# A minibinder against an Actinomycetospora MarR regulator

The target was a DNA-binding transcriptional regulator of the MarR family from Actinomycetospora, possibly one domain of the full protein.

Target sequence: MLVAPALADRLLPAITALRRAVRRRTRDRLGVEHLPAGRVELLRAVEELPGAGVGAVARRLRLAENTVSTAVRAAVADGHLERRTDPADRRAVRLDLTDAARTRLRQWRTARSELVEDALRRLPDADRAVLEAAVPALERLLDAVEGA

Starting binder, 77 residues: SEEELRRRFERFLERNPDALEEFFRQLDEADLTEEEIAQAIFDFIRLFADLDDPDDIAAFIRWLAEALREWRRRRRR

This is the structural model for those sequences.
Amino acid sequence: MLVAPALADRLLPAITALRRAVRRRTRDRLGVEHLPAGRVELLRAVEELPGAGVGAVARRLRLAENTVSTAVRAAVADGHLERRTDPADRRAVRLDLTDAARTRLRQWRTARSELVEDALRRLPDADRAVLEAAVPALERLLDAVEGA
Amino acid sequence: SEEELRRRFERFLERNPDALEEFFRQLDEADLTEEEIAQAIFDFIRLFADLDDPDDIAAFIRWLAEALREWRRRRRR
């Protein structure tokens, strides 16, 4: 007798597979303009925390400060981040995105969005409607997981 | 492929000359638990490797282990 898998056992692998496929296809579409996932993650964290230092970024990413400091140094060398001394506290270093990094993030977001929109257009209308209705439920599930 | 993966690692090193050295120094100098070592490896992969396939991650970990052994040999000489 076969037992149908529980929703939890089907849902997360499906989400993971979808995220992996989108990431791979976005990388393929961008080619030489592609940013590694770790760089995108770093740049997004700095974007979301304007003027933050390495410590705040490391806390957001849940990574060791020295690991993030090394990544920041590489991002500065690549022209994606700038370090600035805080005028009010000379020991504090603040991080900002460069215009080059903002452009790269925009390109990444656009490529990902177009890829997913193209895929959605190929689905039957009924499937798109189910997915559209599912988004608020996924958001509530996320809240439930974080509030536990 | 493993050859394409190796080229990606080599390009990573060219763009991040200090990252691998700093990572190895952390592993060698700290008295880390197995859990802490695993977390450090995962953090390194997350930030510096552009990998999304379990087989590629496994290959990268094997490459990293060999690089660490070579790095240790150089330090003892």

The site on the target was mostly helical. It comprised an arginine-rich stretch (R20, R23, R24, R27), a segment from H34 to L42, and a surface from L63 to A74. Nothing was measured here: both structures and outcomes came from computational prediction. Every substitution was made in the binder, on the working design, meaning the best one so far.

## The loop after helix 3 and the flanking helices

Trial 1 combined R to E at position 46, in helix 3, with D to W at position 50, in the following loop, and predicted binding got worse. R46 had formed a salt bridge with target E41, and D50 with target R23. Glutamate may have repelled E41, and tryptophan could not pair with R23, but no reliable pose emerged to check either idea.

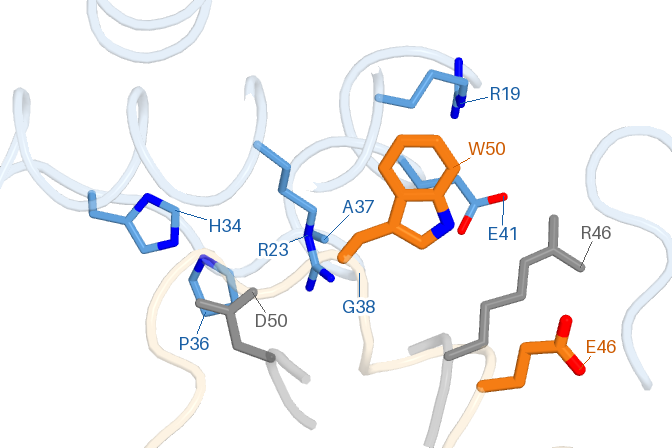
R to E at 46 and D to W at 50, overlaid on the earlier pose near target R23 and E41 (old side chains gray, new orange, target blue). The close-ups each come from a single predicted structure, whose polar contacts are dashed; the text counts only contacts that most of the models share.

Against the unchanged working design, trial 2's D to S at position 18 and D to Y at position 52 lowered predicted affinity. D18, in helix 2, had only grazed target R73, whereas loop residue D52 had paired with target R23. Losing that charge was a plausible cause, though the variant could not be placed with confidence.

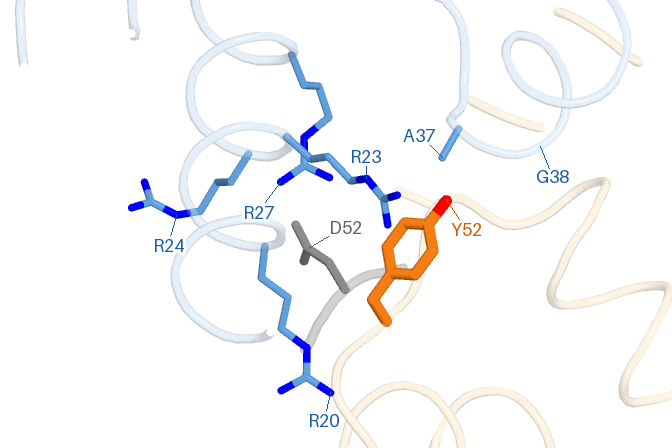
D to Y at 52, with target R20, R23, R24 and R27.

For trial 3, E to N at position 22 with D to Y at position 50, the binding outlook was likely negative. E22, in helix 2, had hardly reached target T70, while D50 had engaged target R23, H34, P36 and A37. Two acids were removed opposite a basic site, and the pose became uncertain.

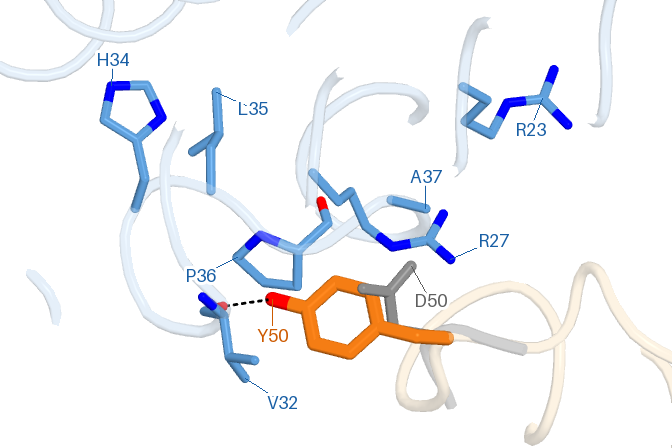
D to Y at 50, with target R23, H34, P36 and A37.

When it came to trial 4, L to F at position 51, modelled binding weakened. This loop leucine had only brushed target R23, so its contacts did not explain why the complex became uncertain. A ring may have disturbed the loop between its aspartates.

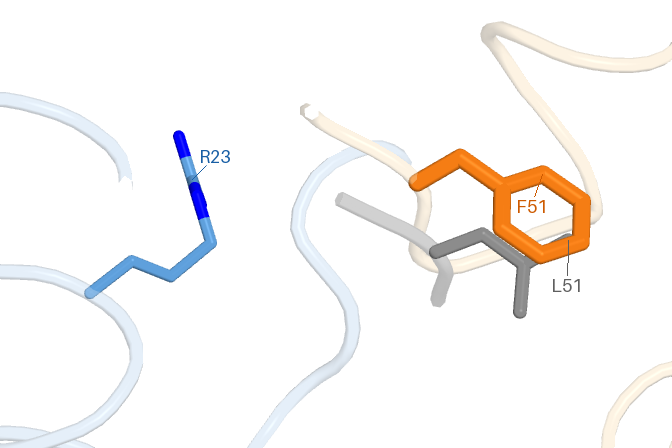
L to F at 51, beside target R23.

Relative to the working design, F to E at position 48 and D to Q at position 52 reduced expected affinity in trial 5. F48, in helix 3, had rested on target T70 and A71, a patch poorly suited to a charge, and glutamine could not keep D52's salt bridge. With no dependable pose, either substitution could have been responsible.

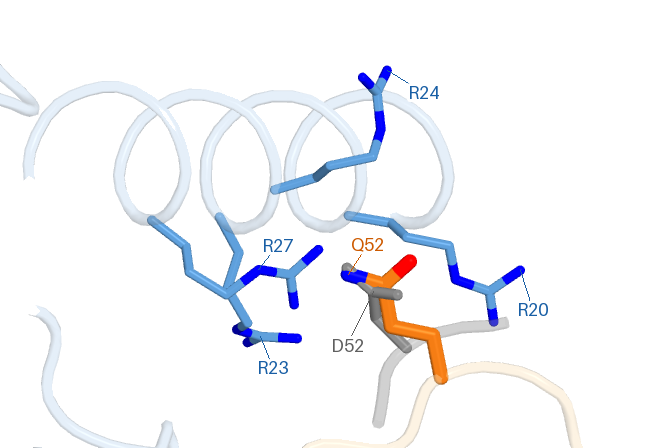
D to Q at 52, among target R20, R23, R24 and R27.

Trial 6 introduced R to F at position 15 and E to F at position 22, with an unfavorable binding forecast. R15, in helix 1, had lightly touched target D78, as E22 had target T70. Such marginal contacts said little about why no convincing pose was found.

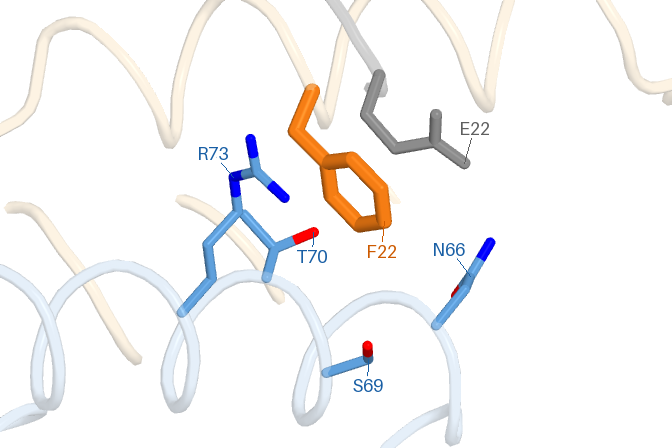
E to F at 22, near target N66, T70 and R73.

With D to F at position 50 and L to A at position 51, in trial 7, computed binding declined. Phenylalanine could supply neither D50's salt bridge to target R23 nor its hydrogen bond to target H34, while alanine shortened the neighboring loop side chain. The pose was unresolved.

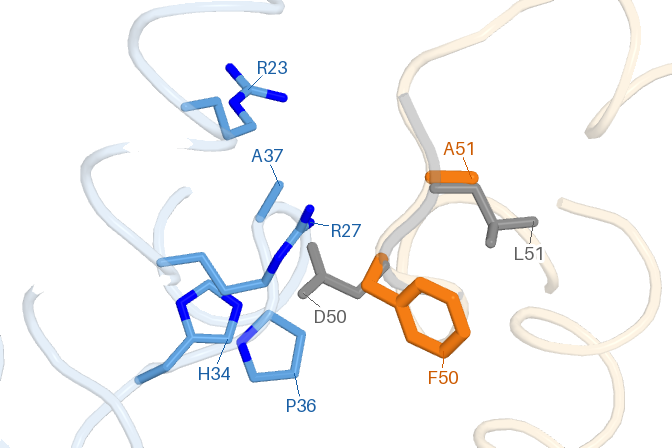
D to F at 50 and L to A at 51, near target R23, H34 and P36.

Trial 8's L to A at position 47 and D to Q at position 50 put predicted affinity below the baseline, so the starting sequence remained the working design. L47, in helix 3, had nestled against target L63 and T67. Alanine offered less nonpolar surface and glutamine no charge, either of which might explain the lack of a trustworthy pose.

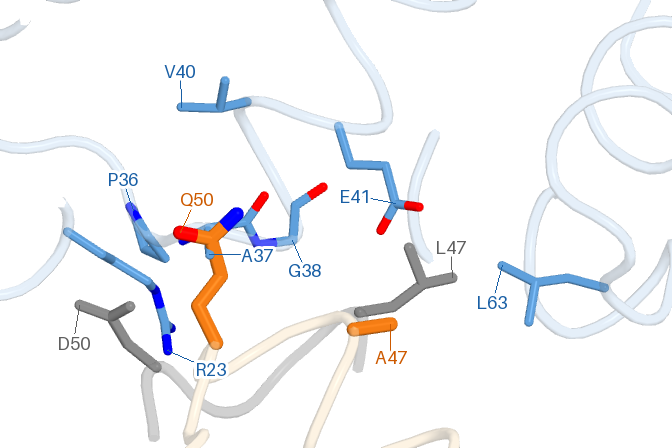
L to A at 47 and D to Q at 50, overlaid on the earlier pose near target R23, G38 and L63.

## Helices 2 and 3 along the target's L63 to A74 surface

For trial 9, L to V at position 20 with A to R at position 40, the binding outlook was strongly positive, and both were carried forward. Position 20, in helix 2, made no lasting target contact before or after. In helix 3, the long R40 reached target A64, which alanine had not. Binder E22 also gained a salt bridge to target R73, Q26 a hydrogen bond to target T70, and F48 contact with target A74. This suggested closer seating of both helices, though neither substitution was tested alone.

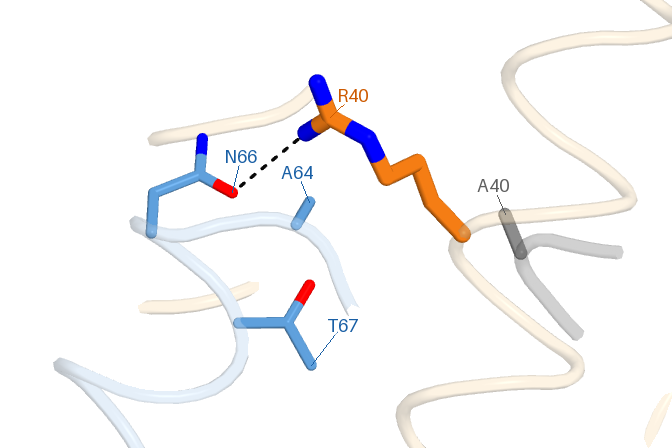
A to R at 40, with target A64, N66 and T67.

In trial 10, A to G at position 19 and L to A at position 47 made predicted binding much worse. A19, in helix 2, had barely met target T70, but L47 had lain against target G38, L63 and T67. No credible pose remained. Shrinking the leucine probably cost packing, and glycine may also have loosened its helix.

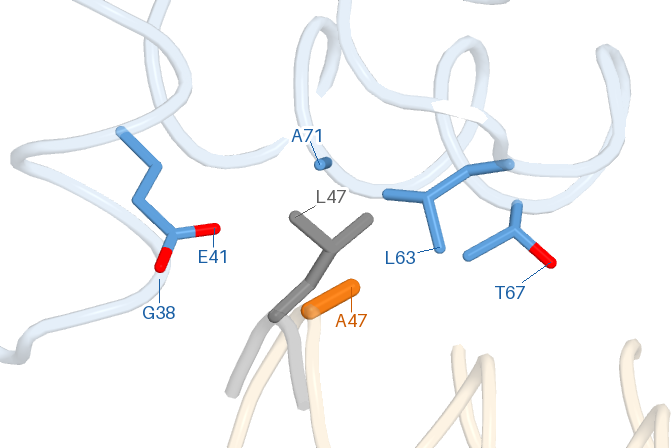
L to A at 47, facing target G38, L63, T67 and A71.

Compared with the working design, I to L at position 45 raised predicted affinity in trial 11 and was kept. Neither side chain held a steady contact with the target from this helix 3 position. Yet binder Q26 gained a hydrogen bond to the backbone of target N66, and L47 reached target A71. Leucine suits helices better than isoleucine and may have helped indirectly.

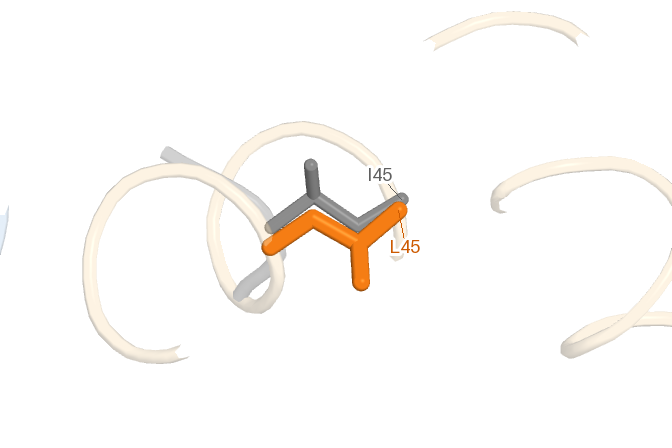
I to L at 45, with no target residue close enough to draw.

Trial 12 paired F to L at position 44 with L to I at position 47, and the binding outlook was sharply negative. In helix 3, F44 had skimmed target T67 and T70, while L47 had fitted against target L63, T67 and A71. Both replacements were hydrophobic, so the loss of a reliable pose suggested that shape mattered here.

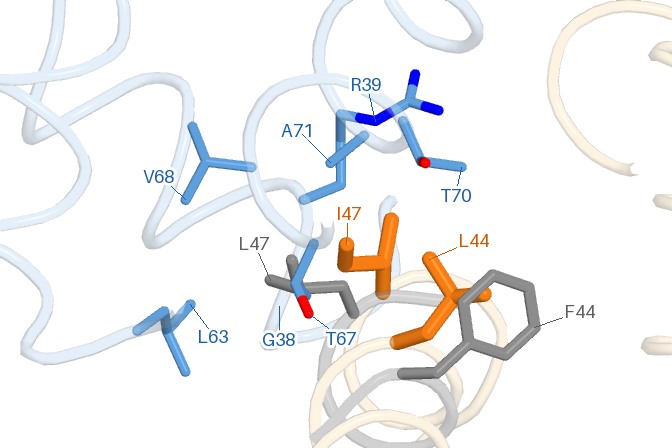
F to L at 44 and L to I at 47, near target L63, T67, T70 and A71.

## The end of helix 3 and the contacts on either side

As for trial 13, A to S at position 19 with R to Y at position 46, modelled binding improved, and both were retained. S19 only grazed target T70 and A74. Y46 gave up arginine's contacts with target E41, L61 and L63, instead lying against target A37 and G38 with a backbone-to-backbone hydrogen bond to G38. Binder L47's backbone gained a hydrogen bond to target R39, while D50 left target P36 and A37. A ring against small residues plausibly let the backbones approach, although the serine may have contributed.

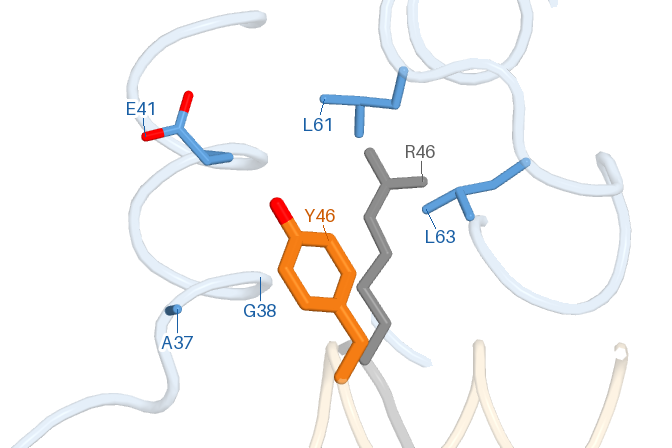
R to Y at 46, with target A37, G38, E41 and L63.

Against that new baseline, F to W at position 48 lowered expected affinity in trial 14. Tryptophan covered the same target T70, A71 and A74, but binder Q26 lost its hydrogen bond to the backbone of target N66. The larger ring may have nudged helix 2 away.

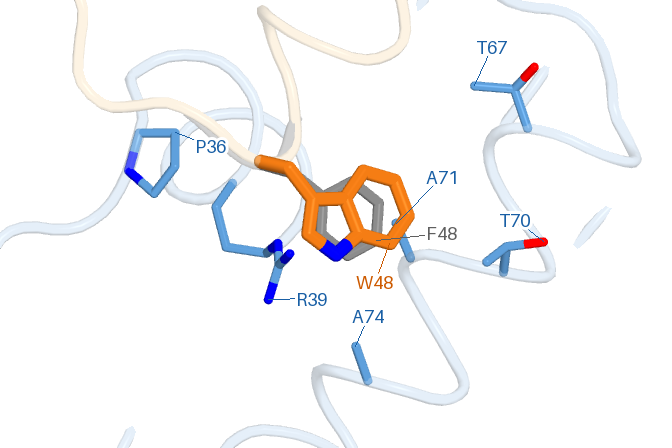
F to W at 48, with target T70, A71 and A74.

For trial 15, F to D at position 48 and L to Y at position 51, the binding forecast was far poorer. Aspartate replaced the ring on target T70, A71 and A74 with a charge, and tyrosine enlarged a loop residue that had scarcely touched target R23. The pose was uncertain, as with the similar substitutions in trials 4 and 5.

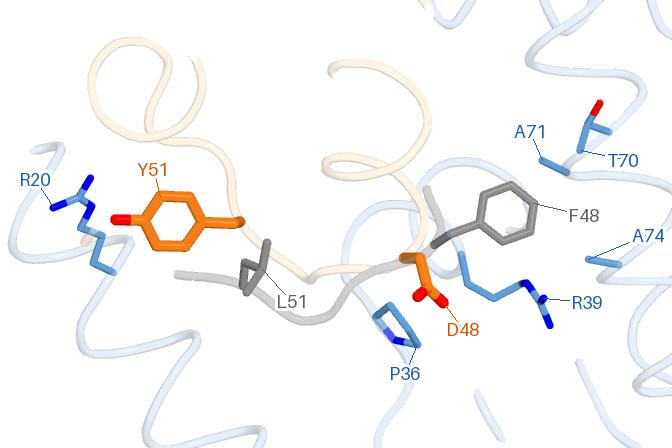
F to D at 48 and L to Y at 51, near target R20, T70, A71 and A74.

With S to N at position 19, in trial 16, computed binding became much weaker. Asparagine still only brushed target T70 and A74, and binder D50 regained target P36. However, binder E22 lost its hydrogen bond and packing with target T70 and its salt bridge to target R73. The bulkier residue probably displaced this part of helix 2.

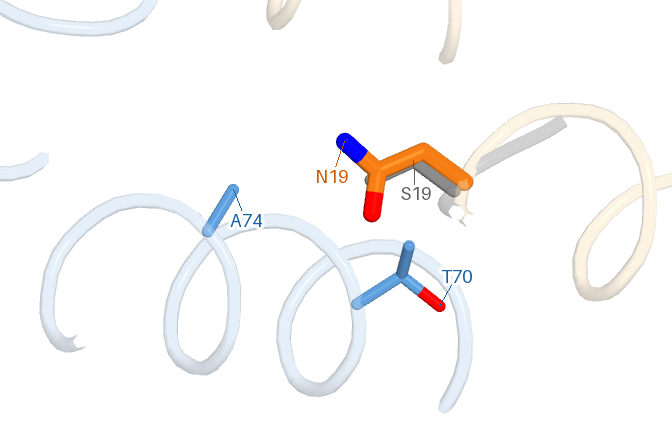
S to N at 19, beside target T70 and A74.

Trial 17's L to M at position 47 and D to Q at position 50 left predicted affinity far below the working design's. M47 reached target L42 but lost target T67 and the backbone hydrogen bond to target R39. Q50 traded salt bridges with target R23 and R27 for contacts with target H34 and P36, and binder D52 also lost R23. Neutral contacts apparently could not replace the charge pairing, though methionine may have shared the blame.

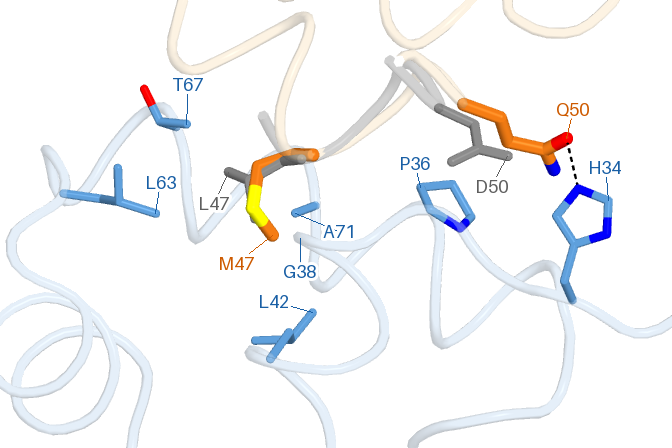
L to M at 47 and D to Q at 50, near target H34, P36, L42 and L63.

## The whole interface

The best design came from trial 13, with a confidently modelled interface and far better predicted binding than the start. It carried A to S at position 19, L to V at 20, A to R at 40, I to L at 45 and R to Y at 46.

Final binder: SEEELRRRFERFLERNPDSVEEFFRQLDEADLTEEEIAQRIFDFLYLFADLDDPDDIAAFIRWLAEALREWRRRRRR

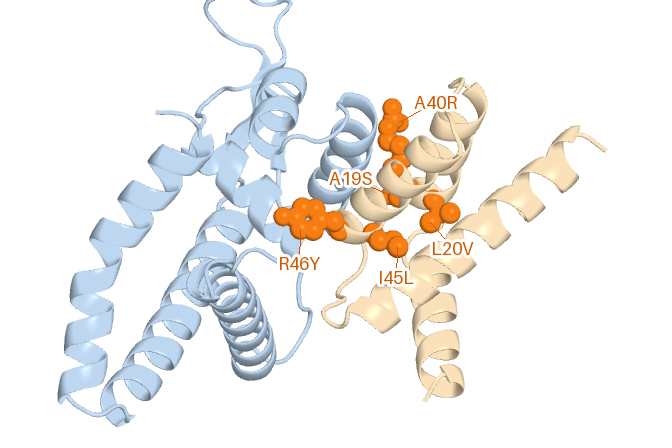
The final complex, with the target pale blue, the binder pale orange and the substituted side chains as orange spheres.

The predictions favored a nonpolar center on helix 3: leucine at 47 against target G38, L63, T67 and A71, and phenylalanine at 48 over target T70, A71 and A74. Around it, they favored tyrosine at 46 against target A37 and G38, arginine at 40 reaching target A64 and N66, and leucine behind the interface at 45. Aspartates at 50 and 52 met target R23 and R27, while helix 2 supplied polar partners, E22 for target T70 and R73 and Q26 for target N66 and T70.

Single substitutions argued against extra bulk at 19, 48 and 51. Paired substitutions argued, less directly, against reshaping L47, placing an acid at 46 or 48, or removing the negative charge at 22, 50 or 52.